Scientist: The target is a CPCC family cysteine-rich protein from Psychrobacter: MIKKVLRNDVITTICQYRMKLISQRDLIDTLDCETKDTASALFDTIKQELEGCTNGFLSEFYQTLTGEVVEVVGDTQKLFTCPCCGFNTLFEIYNIQQGTGYDICRYCQWEDDGTSDLDKISSVNGGSINSYRAKIIENKNFFYRNKWVI

The starting design is a 72-residue minibinder: SSEEEIEKFASMVVNLFRFGEEEDAEFFIRQFAKKMGVSDEETEEIIKKAKEYLEKGEFDELLEYLLKVFRQ

This is the structural model for those sequences.
């Protein structure tokens, strides 16, 4: 029988493993992570990278790191749709009246600056939506397709 | 090292690449290669080859390559 684990506990375990990995890796590459507050900030950054990921992906990531097969239970955080690739990866939408936007899509790396014209050059992105879509097609998608909601 | 250890290593690395965790995957290749007595020069060639498979999206082929290289 497959063990059921709460989504938040799975995310916490993944973050703890990644913290350990980054610490080991950084003995080779110099990083200044000397305080408990700095370690807590890194943990929160890693955790934010997993928010909005599907439970299926979290189960696979958990198994990859721990060797244990678990069923992840709990609600997936709802994120907003990237205007470039269509995956739900943004914590907020662009809205100039509300002072929100400029989130960077964790799938395709598009920064949501309010651009909607597919061929308009976005200065913050250094290209158009169509240029980013072409890069995704040409370079084959390396990211696991089930990582994000679409 | 046992066949099982090599299979676990290779599966983990391929999954990390699939998840977009390239730096973590490369680090584990270097760690495992060092444990297996592989030279730094050959290790970097393995990483270069792995990235070629990754760019093509050939994850099954990447798994077979890693198994072949470390079973020697």
């Amino acid at each position: 029988m497959i063990k059921k684990v709460l989504r938040n506990d799975v995310i916490t375990t993944i973050c703890q493993y990644r913290m350990k990995l980054i610490s080991q890796r950084d003995l080779i590459d110099t990083l200044d992570c000397e305080t408990k507050d700095t370690a807590s900030a890194l943990f929160d950054t890693i955790k934010q990278e997993l928010e909005g990921c599907t439970n299926g992906f979290l189960s696979e990531f958990y198994q990859t790191l721990t060797g244990e097969v678990v069923e992840v239970v709990g609600d997936t955080q709802k994120l907003f749709t990237c205007p470039c690739c269509g995956f739900n990866t943004l914590f907020e939408i662009y809205n100039i009246q509300q002072g929100t936007g400029y989130d960077i899509c964790r799938y395709c790396q598009w920064e949501d600056d309010g651009t909607s014209d597919l061929d308009k050059i976005s200065s913050v992105n250094g290209g158009s939506i169509n240029s980013y879509r072409a890069k995704i097609i040409e370079n084959k998608n390396f990211f696991y397709r089930n990582k994000w909601v679409i | 090292s046992s066949e099982e250890e090599i299979e676990k290593f290779a599966s983990m690395v391929v999954n990390l690449f699939r998840f977009g965790e390239e730096e973590d995957a490369e680090f584990f290749i270097r760690q495992f290669a060092k444990k297996m007595g592989v030279s730094d020069e050959e290790t970097e060639e393995i990483i270069k080859k792995a990235k070629e498979y990754l760019e093509k999206g050939e994850f099954d082929e990447l798994l077979e390559y890693l198994l072949k290289v470390f079973r020697q």

Where do they meet?

Colleague: At a mostly helical site. Binder helix 1 lies against target Phe57, Glu60, Phe61, Thr64 and Tyr144, while the following loop and helix 2 reach target Arg18, Leu21 and Arg25. Every structure and effect on binding here comes from computation, not experiment.

Scientist: Binder Glu21, in that loop, forms a salt bridge with target Arg18 and rests against Phe61. What does Glu21→Tyr do?

Colleague: The mutant ranks better and becomes the baseline. Tyrosine gives up the salt bridge but packs against both target residues. An aromatic ring probably suits the flat faces of arginine and phenylalanine.

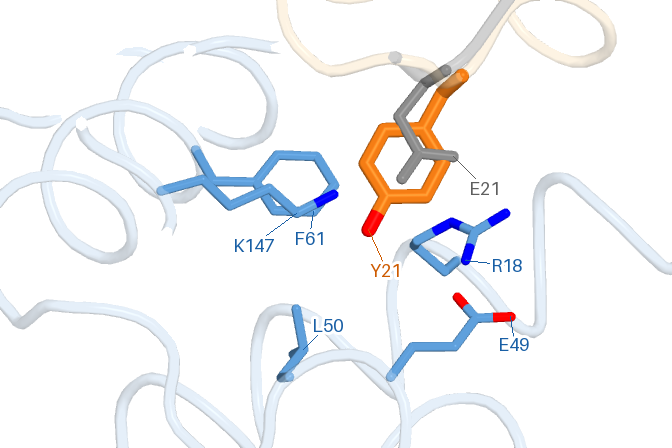
Glu21→Tyr near target Arg18 and Phe61, with the old side chain gray, the new one orange and target residues blue. In every panel, a dashed line is a polar contact in that particular model; the description keeps to bonds found in a majority of the models.

Scientist: In binder helix 2, Asp24 pairs with target Arg18 and Arg25. How about Asp24→Val?

Colleague: Predicted binding is far weaker. Valine touches target Arg18, but both salt bridges vanish, the pose shifts, and binder Glu23 loses target Arg25 too. The negative charge seems to anchor this helix.

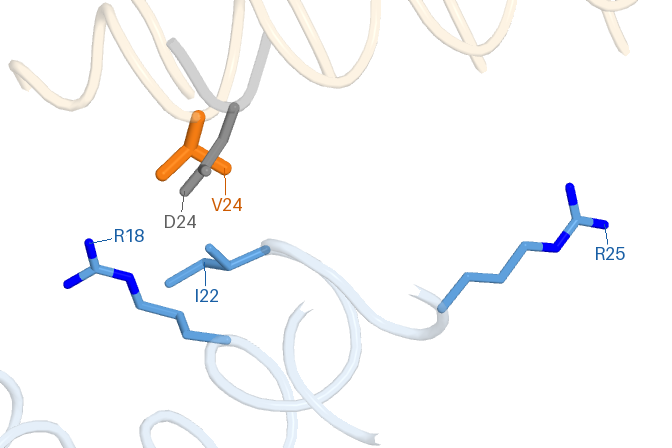
Asp24→Val beside target Arg18, Ile22 and Arg25.

Scientist: Binder Tyr21 lies against target Arg18 and Phe61. What happens with Tyr21→Phe?

Colleague: It comes out behind in the prediction. The ring keeps both partners, so the hydroxyl apparently contributes something, though the contacts don't show what.

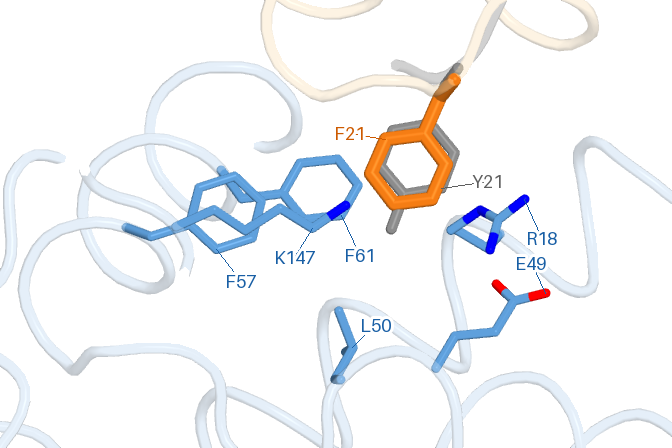
Tyr21→Phe with target Arg18, Phe61 and Lys147.

Scientist: And Tyr21→Asn, replacing the ring beside those two target residues with an amide?

Colleague: That ranks far worse. Asparagine only grazes target Arg18 and Phe61, and is probably too short and polar to fill the space.

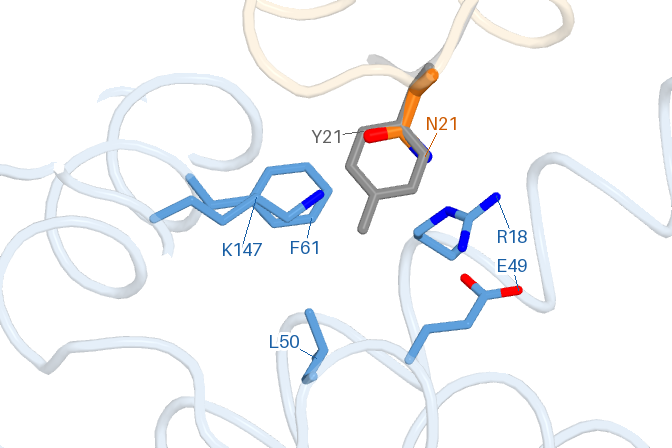
Tyr21→Asn near target Arg18 and Phe61.

Scientist: Leu54, in binder helix 3, has no consistent contact with the target. What about Leu54→Arg?

Colleague: It comes out ahead in the prediction, so Arg54 joins Tyr21 in the baseline. Arginine reaches Phe142 in a target loop. Its length probably extends the interface, and a positive charge can sit favorably against an aromatic ring.

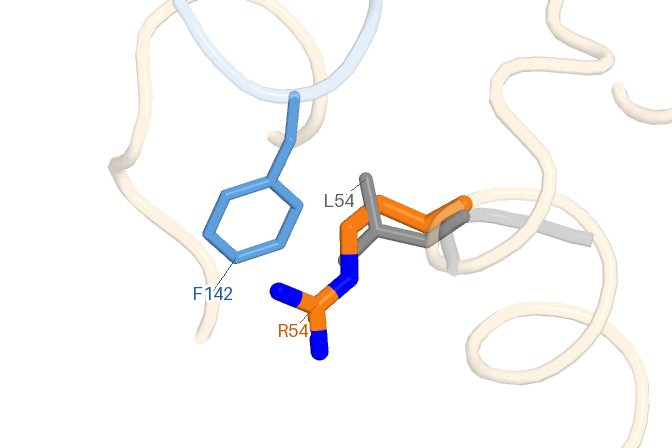
Leu54→Arg with target Phe142.

Scientist: In binder helix 1, Asn15 touches and hydrogen-bonds to target Thr64, while the binder's own Arg18 leans on target Tyr144. How does Asn15→Leu + Arg18→Ile fare?

Colleague: It falls far behind in the prediction. The binder cannot be placed reliably, so its new contacts are unknown. Leucine's side chain cannot make the hydrogen bond, which may matter, but neither mutation can be blamed alone.

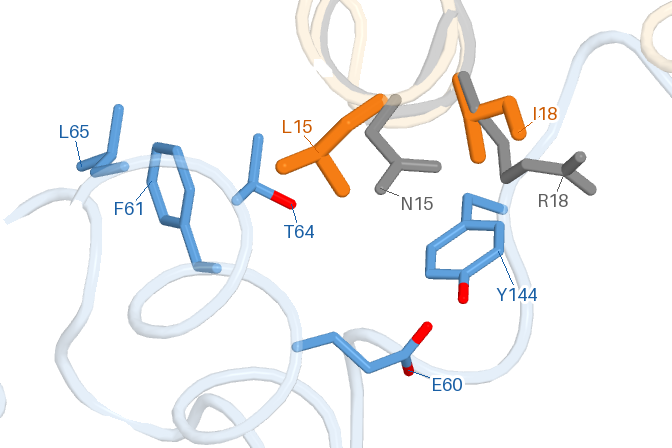
Asn15→Leu + Arg18→Ile laid onto the baseline pose, near target Thr64 and Tyr144.

Scientist: What about changing only that hydrogen-bonding partner of target Thr64, with Asn15→Tyr?

Colleague: Predicted binding is much weaker, and again the pose is uncertain. A bulky ring may not fit where the small amide meets the target helix.

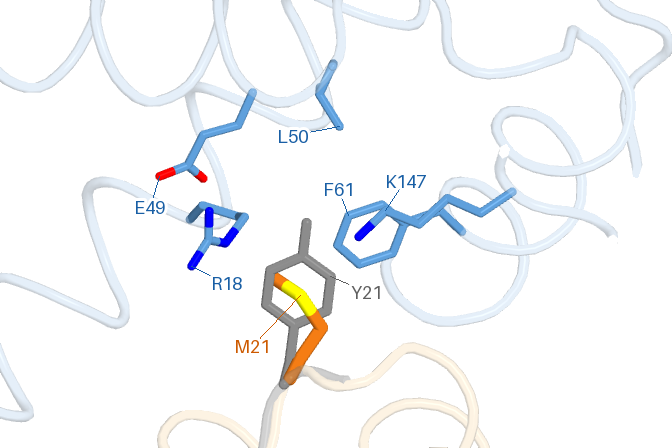
Tyr21→Met with target Arg18 and Phe61.

Scientist: Taking the mutants in order, Tyr21→Met comes just before that one. Tyrosine rests on target Arg18 and Phe61, so what does methionine do?

Colleague: It ranks far worse than the same baseline. Methionine keeps target Phe61 but loses Arg18, suggesting that a flexible hydrophobic chain cannot replace the flat ring.

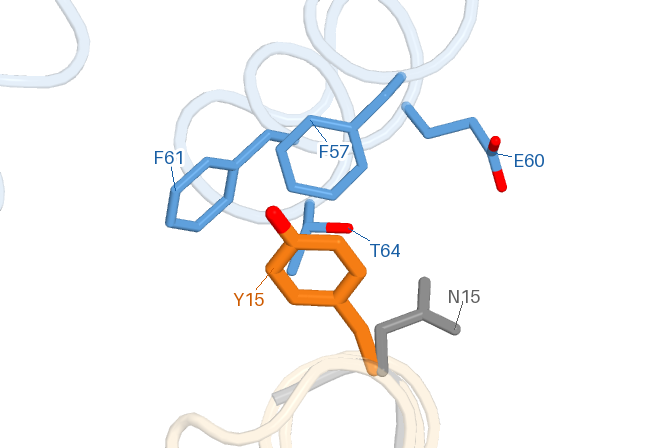
Asn15→Tyr laid onto the baseline pose, near target Glu60, Phe61 and Thr64.

Scientist: Phe19, in binder helix 1, nestles among target Phe57, Glu60, Phe61, Thr64 and Tyr144. What does Phe19→Trp give?

Colleague: Weaker predicted binding. Tryptophan meets the same residues, but binder Asn15 loses its packing against target Thr64. The larger ring may nudge its neighbor aside.

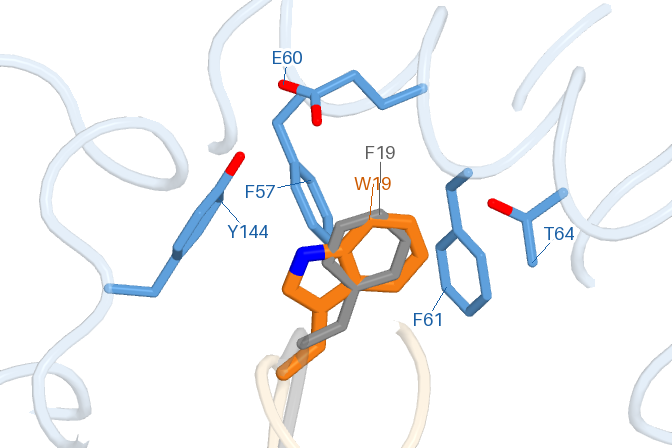
Phe19→Trp among target Phe57, Phe61, Thr64 and Tyr144.

Scientist: And Tyr21→Trp, where the binder's tyrosine covers target Arg18 and Phe61?

Colleague: The prediction puts it far behind. Tryptophan retains both and adds target Ile14 and Leu65, so the contacts alone don't explain the drop. Its shape may fit poorly, since touching more residues need not mean fitting better.

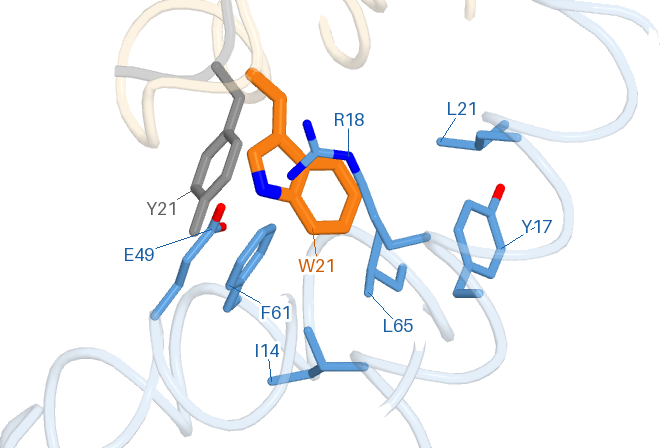
Tyr21→Trp with target Ile14, Arg18, Phe61 and Leu65.

Scientist: Glu23, in binder helix 2, lies along target Arg25 and forms a salt bridge with it. What about Glu23→Gln?

Colleague: The ranking is essentially unchanged, and the baseline keeps glutamate. Glutamine still touches the arginine without pairing charges, so this salt bridge appears to add little.

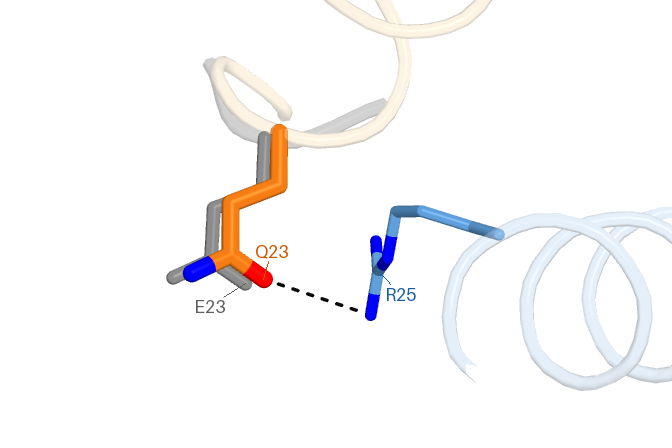
Glu23→Gln beside target Arg25.

Scientist: Binder Asn15 both touches and hydrogen-bonds to target Thr64. How does Asn15→Ser do?

Colleague: It ranks worse. Serine still touches the threonine but loses the hydrogen bond, and binder Met12 loses its contact there. Asparagine seems to combine enough reach with modest bulk.

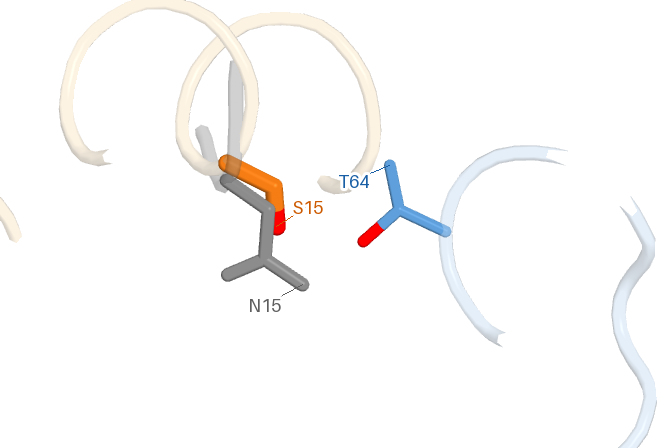
Asn15→Ser beside target Thr64.

Scientist: Binder Phe19 sits in the target's aromatic cluster, and binder Arg54 rests on target Phe142. What happens with Phe19→Tyr + Arg54→Lys?

Colleague: The pair comes out behind in the prediction. Tyrosine stays in the cluster and hydrogen-bonds to target Thr64, but loses Glu60. Lysine leaves target Phe142 and merely brushes Lys140 and Asn141. Either loss could be responsible.

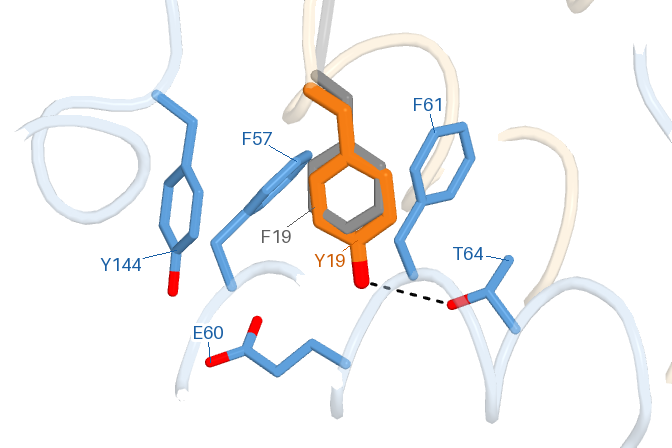
Phe19→Tyr among target Phe57, Glu60, Phe61, Thr64 and Tyr144.

Scientist: Phe59, in binder helix 4, just skims target Asn141. And Phe59→Tyr?

Colleague: Predicted binding stays about the same, so phenylalanine remains. Tyrosine makes only glancing contact with target Asn141 and Phe142, probably too peripheral to matter.

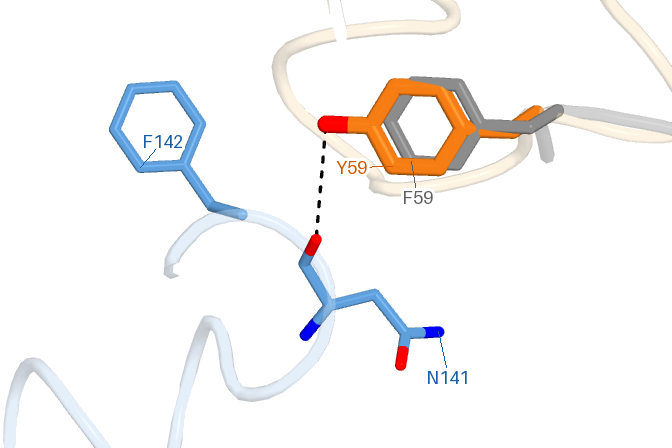
Phe59→Tyr near target Asn141 and Phe142.

Scientist: In binder helix 2, Glu23 pairs with target Arg25, and Phe27 covers target Leu21, Gln24 and Arg25. What does Glu23→Ile + Phe27→Gln do?

Colleague: Predicted binding is stronger, and both mutations enter the baseline. Isoleucine settles against target Ile22, Asp26 and Thr30, while glutamine keeps only Leu21. Binder Tyr21 gains packing and a hydrogen bond with target Lys147. Binder Asp24 gains target Ile22 but loses its bridge to Arg25, and binder Arg18 eases off target Tyr144. Helix 2 may seat better with a branched hydrophobe at 23 and less bulk at 27, but their contributions can't be separated.

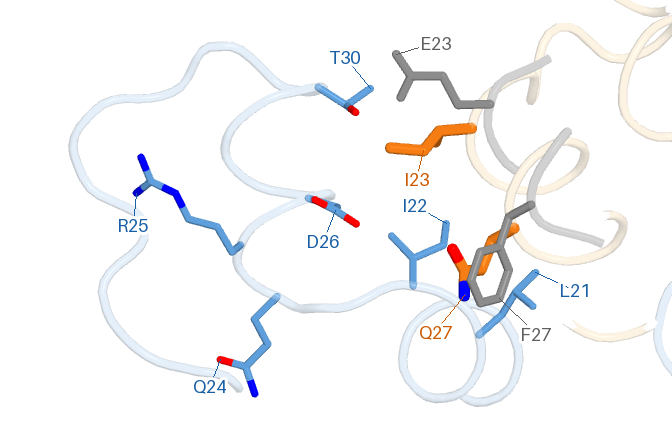
Glu23→Ile + Phe27→Gln with target Leu21, Ile22, Arg25, Asp26 and Thr30.

Scientist: Binder Arg18 now only grazes target Tyr144. What about Arg18→Gln?

Colleague: It ranks about level and isn't carried forward. Glutamine's contact with that tyrosine is just as faint, suggesting that the position contributes little in this pose.

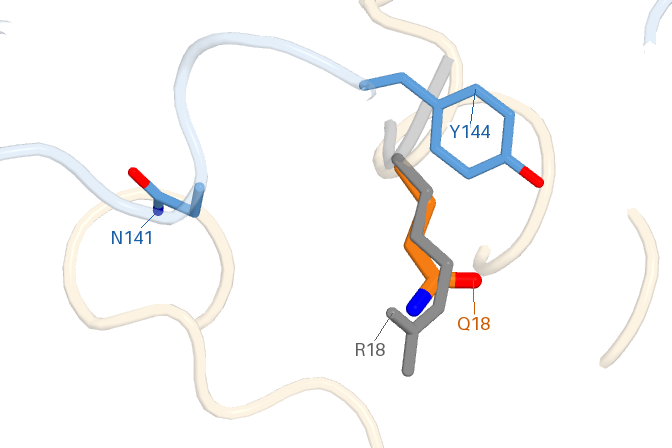
Binder Arg18→Gln near target Asn141 and Tyr144.

Scientist: Binder Asp24 sits against target Arg18, Leu21 and Ile22, with a salt bridge to the arginine. How does Asp24→Glu fare?

Colleague: It ranks worse. Glutamate keeps the bridge and both hydrophobic neighbors, but no longer packs against the arginine. Length seems to matter here as well as charge.

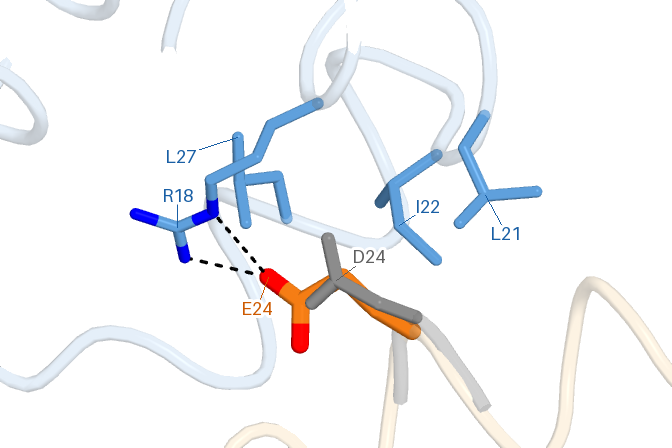
Asp24→Glu with target Arg18, Leu21 and Ile22.

Scientist: Binder Gln27 touches target Leu21. What comes of Gln27→Glu?

Colleague: Roughly a tie in the prediction, so glutamine stays. Glutamate touches the same leucine, probably through the carbon chain that both residues share.

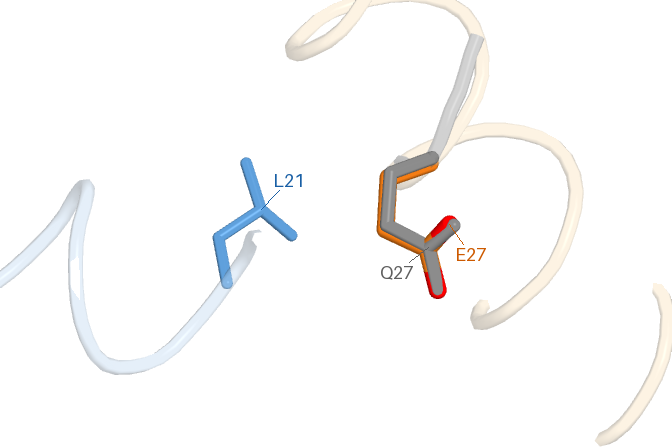
Gln27→Glu beside target Leu21.

Scientist: Binder Phe19 now contacts target Phe57, Glu60, Phe61 and Tyr144, with a backbone hydrogen bond to Lys147. What about Phe19→Val?

Colleague: Predicted binding is far weaker. Valine keeps only target Phe57 and Tyr144. Farther away, binder Ile23 loses target Ile22 and Thr30, and binder Asp24 also loses that isoleucine. The phenyl ring apparently steadies the wider interface.

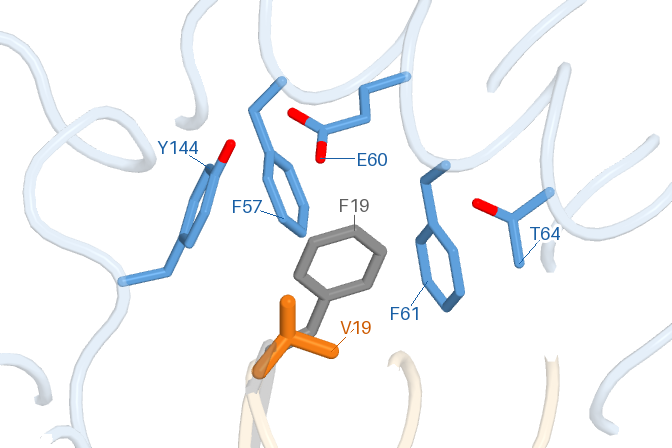
Phe19→Val among target Phe57, Glu60, Phe61 and Tyr144.

Scientist: Which design is best overall?

Colleague: The one carrying Glu21→Tyr + Glu23→Ile + Phe27→Gln + Leu54→Arg. It ranks far better than the start, and its interface is confidently predicted: SSEEEIEKFASMVVNLFRFGYEIDAEQFIRQFAKKMGVSDEETEEIIKKAKEYREKGEFDELLEYLLKVFRQ

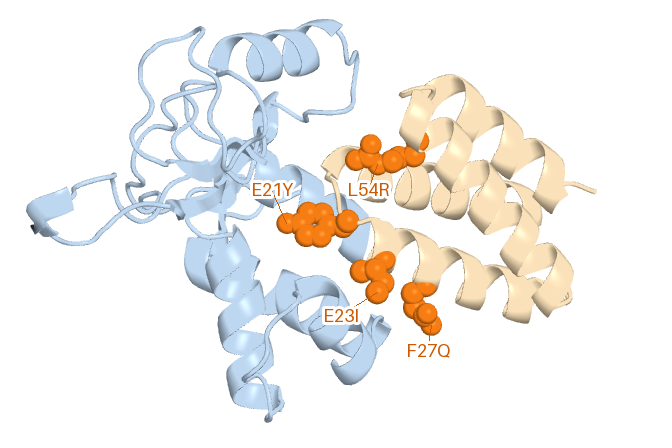
The final complex, with the target pale blue, the binder pale orange and side chains that differ from the start as orange spheres.

Scientist: So what does this target want from a binder?

Colleague: The predictions favor two well-sized aromatic anchors: binder Phe19 among target Phe57, Phe61 and Tyr144, and binder Tyr21 against target Arg18, Phe61 and Lys147. Flanking them, they favor short polar side chains, with binder Asn15 hydrogen-bonding to target Thr64 and binder Asp24 pairing with target Arg18. At the edges, they prefer binder Arg54 reaching target Phe142, and binder Ile23 together with Gln27 along target Ile22 and Leu21. Binder positions 18, 27 and 59 tolerate glutamine, glutamate and tyrosine respectively.

They disfavor shrinking or enlarging the anchors, removing the hydroxyl at binder position 21, giving up the hydrogen bond at 15, and making 24 hydrophobic or longer.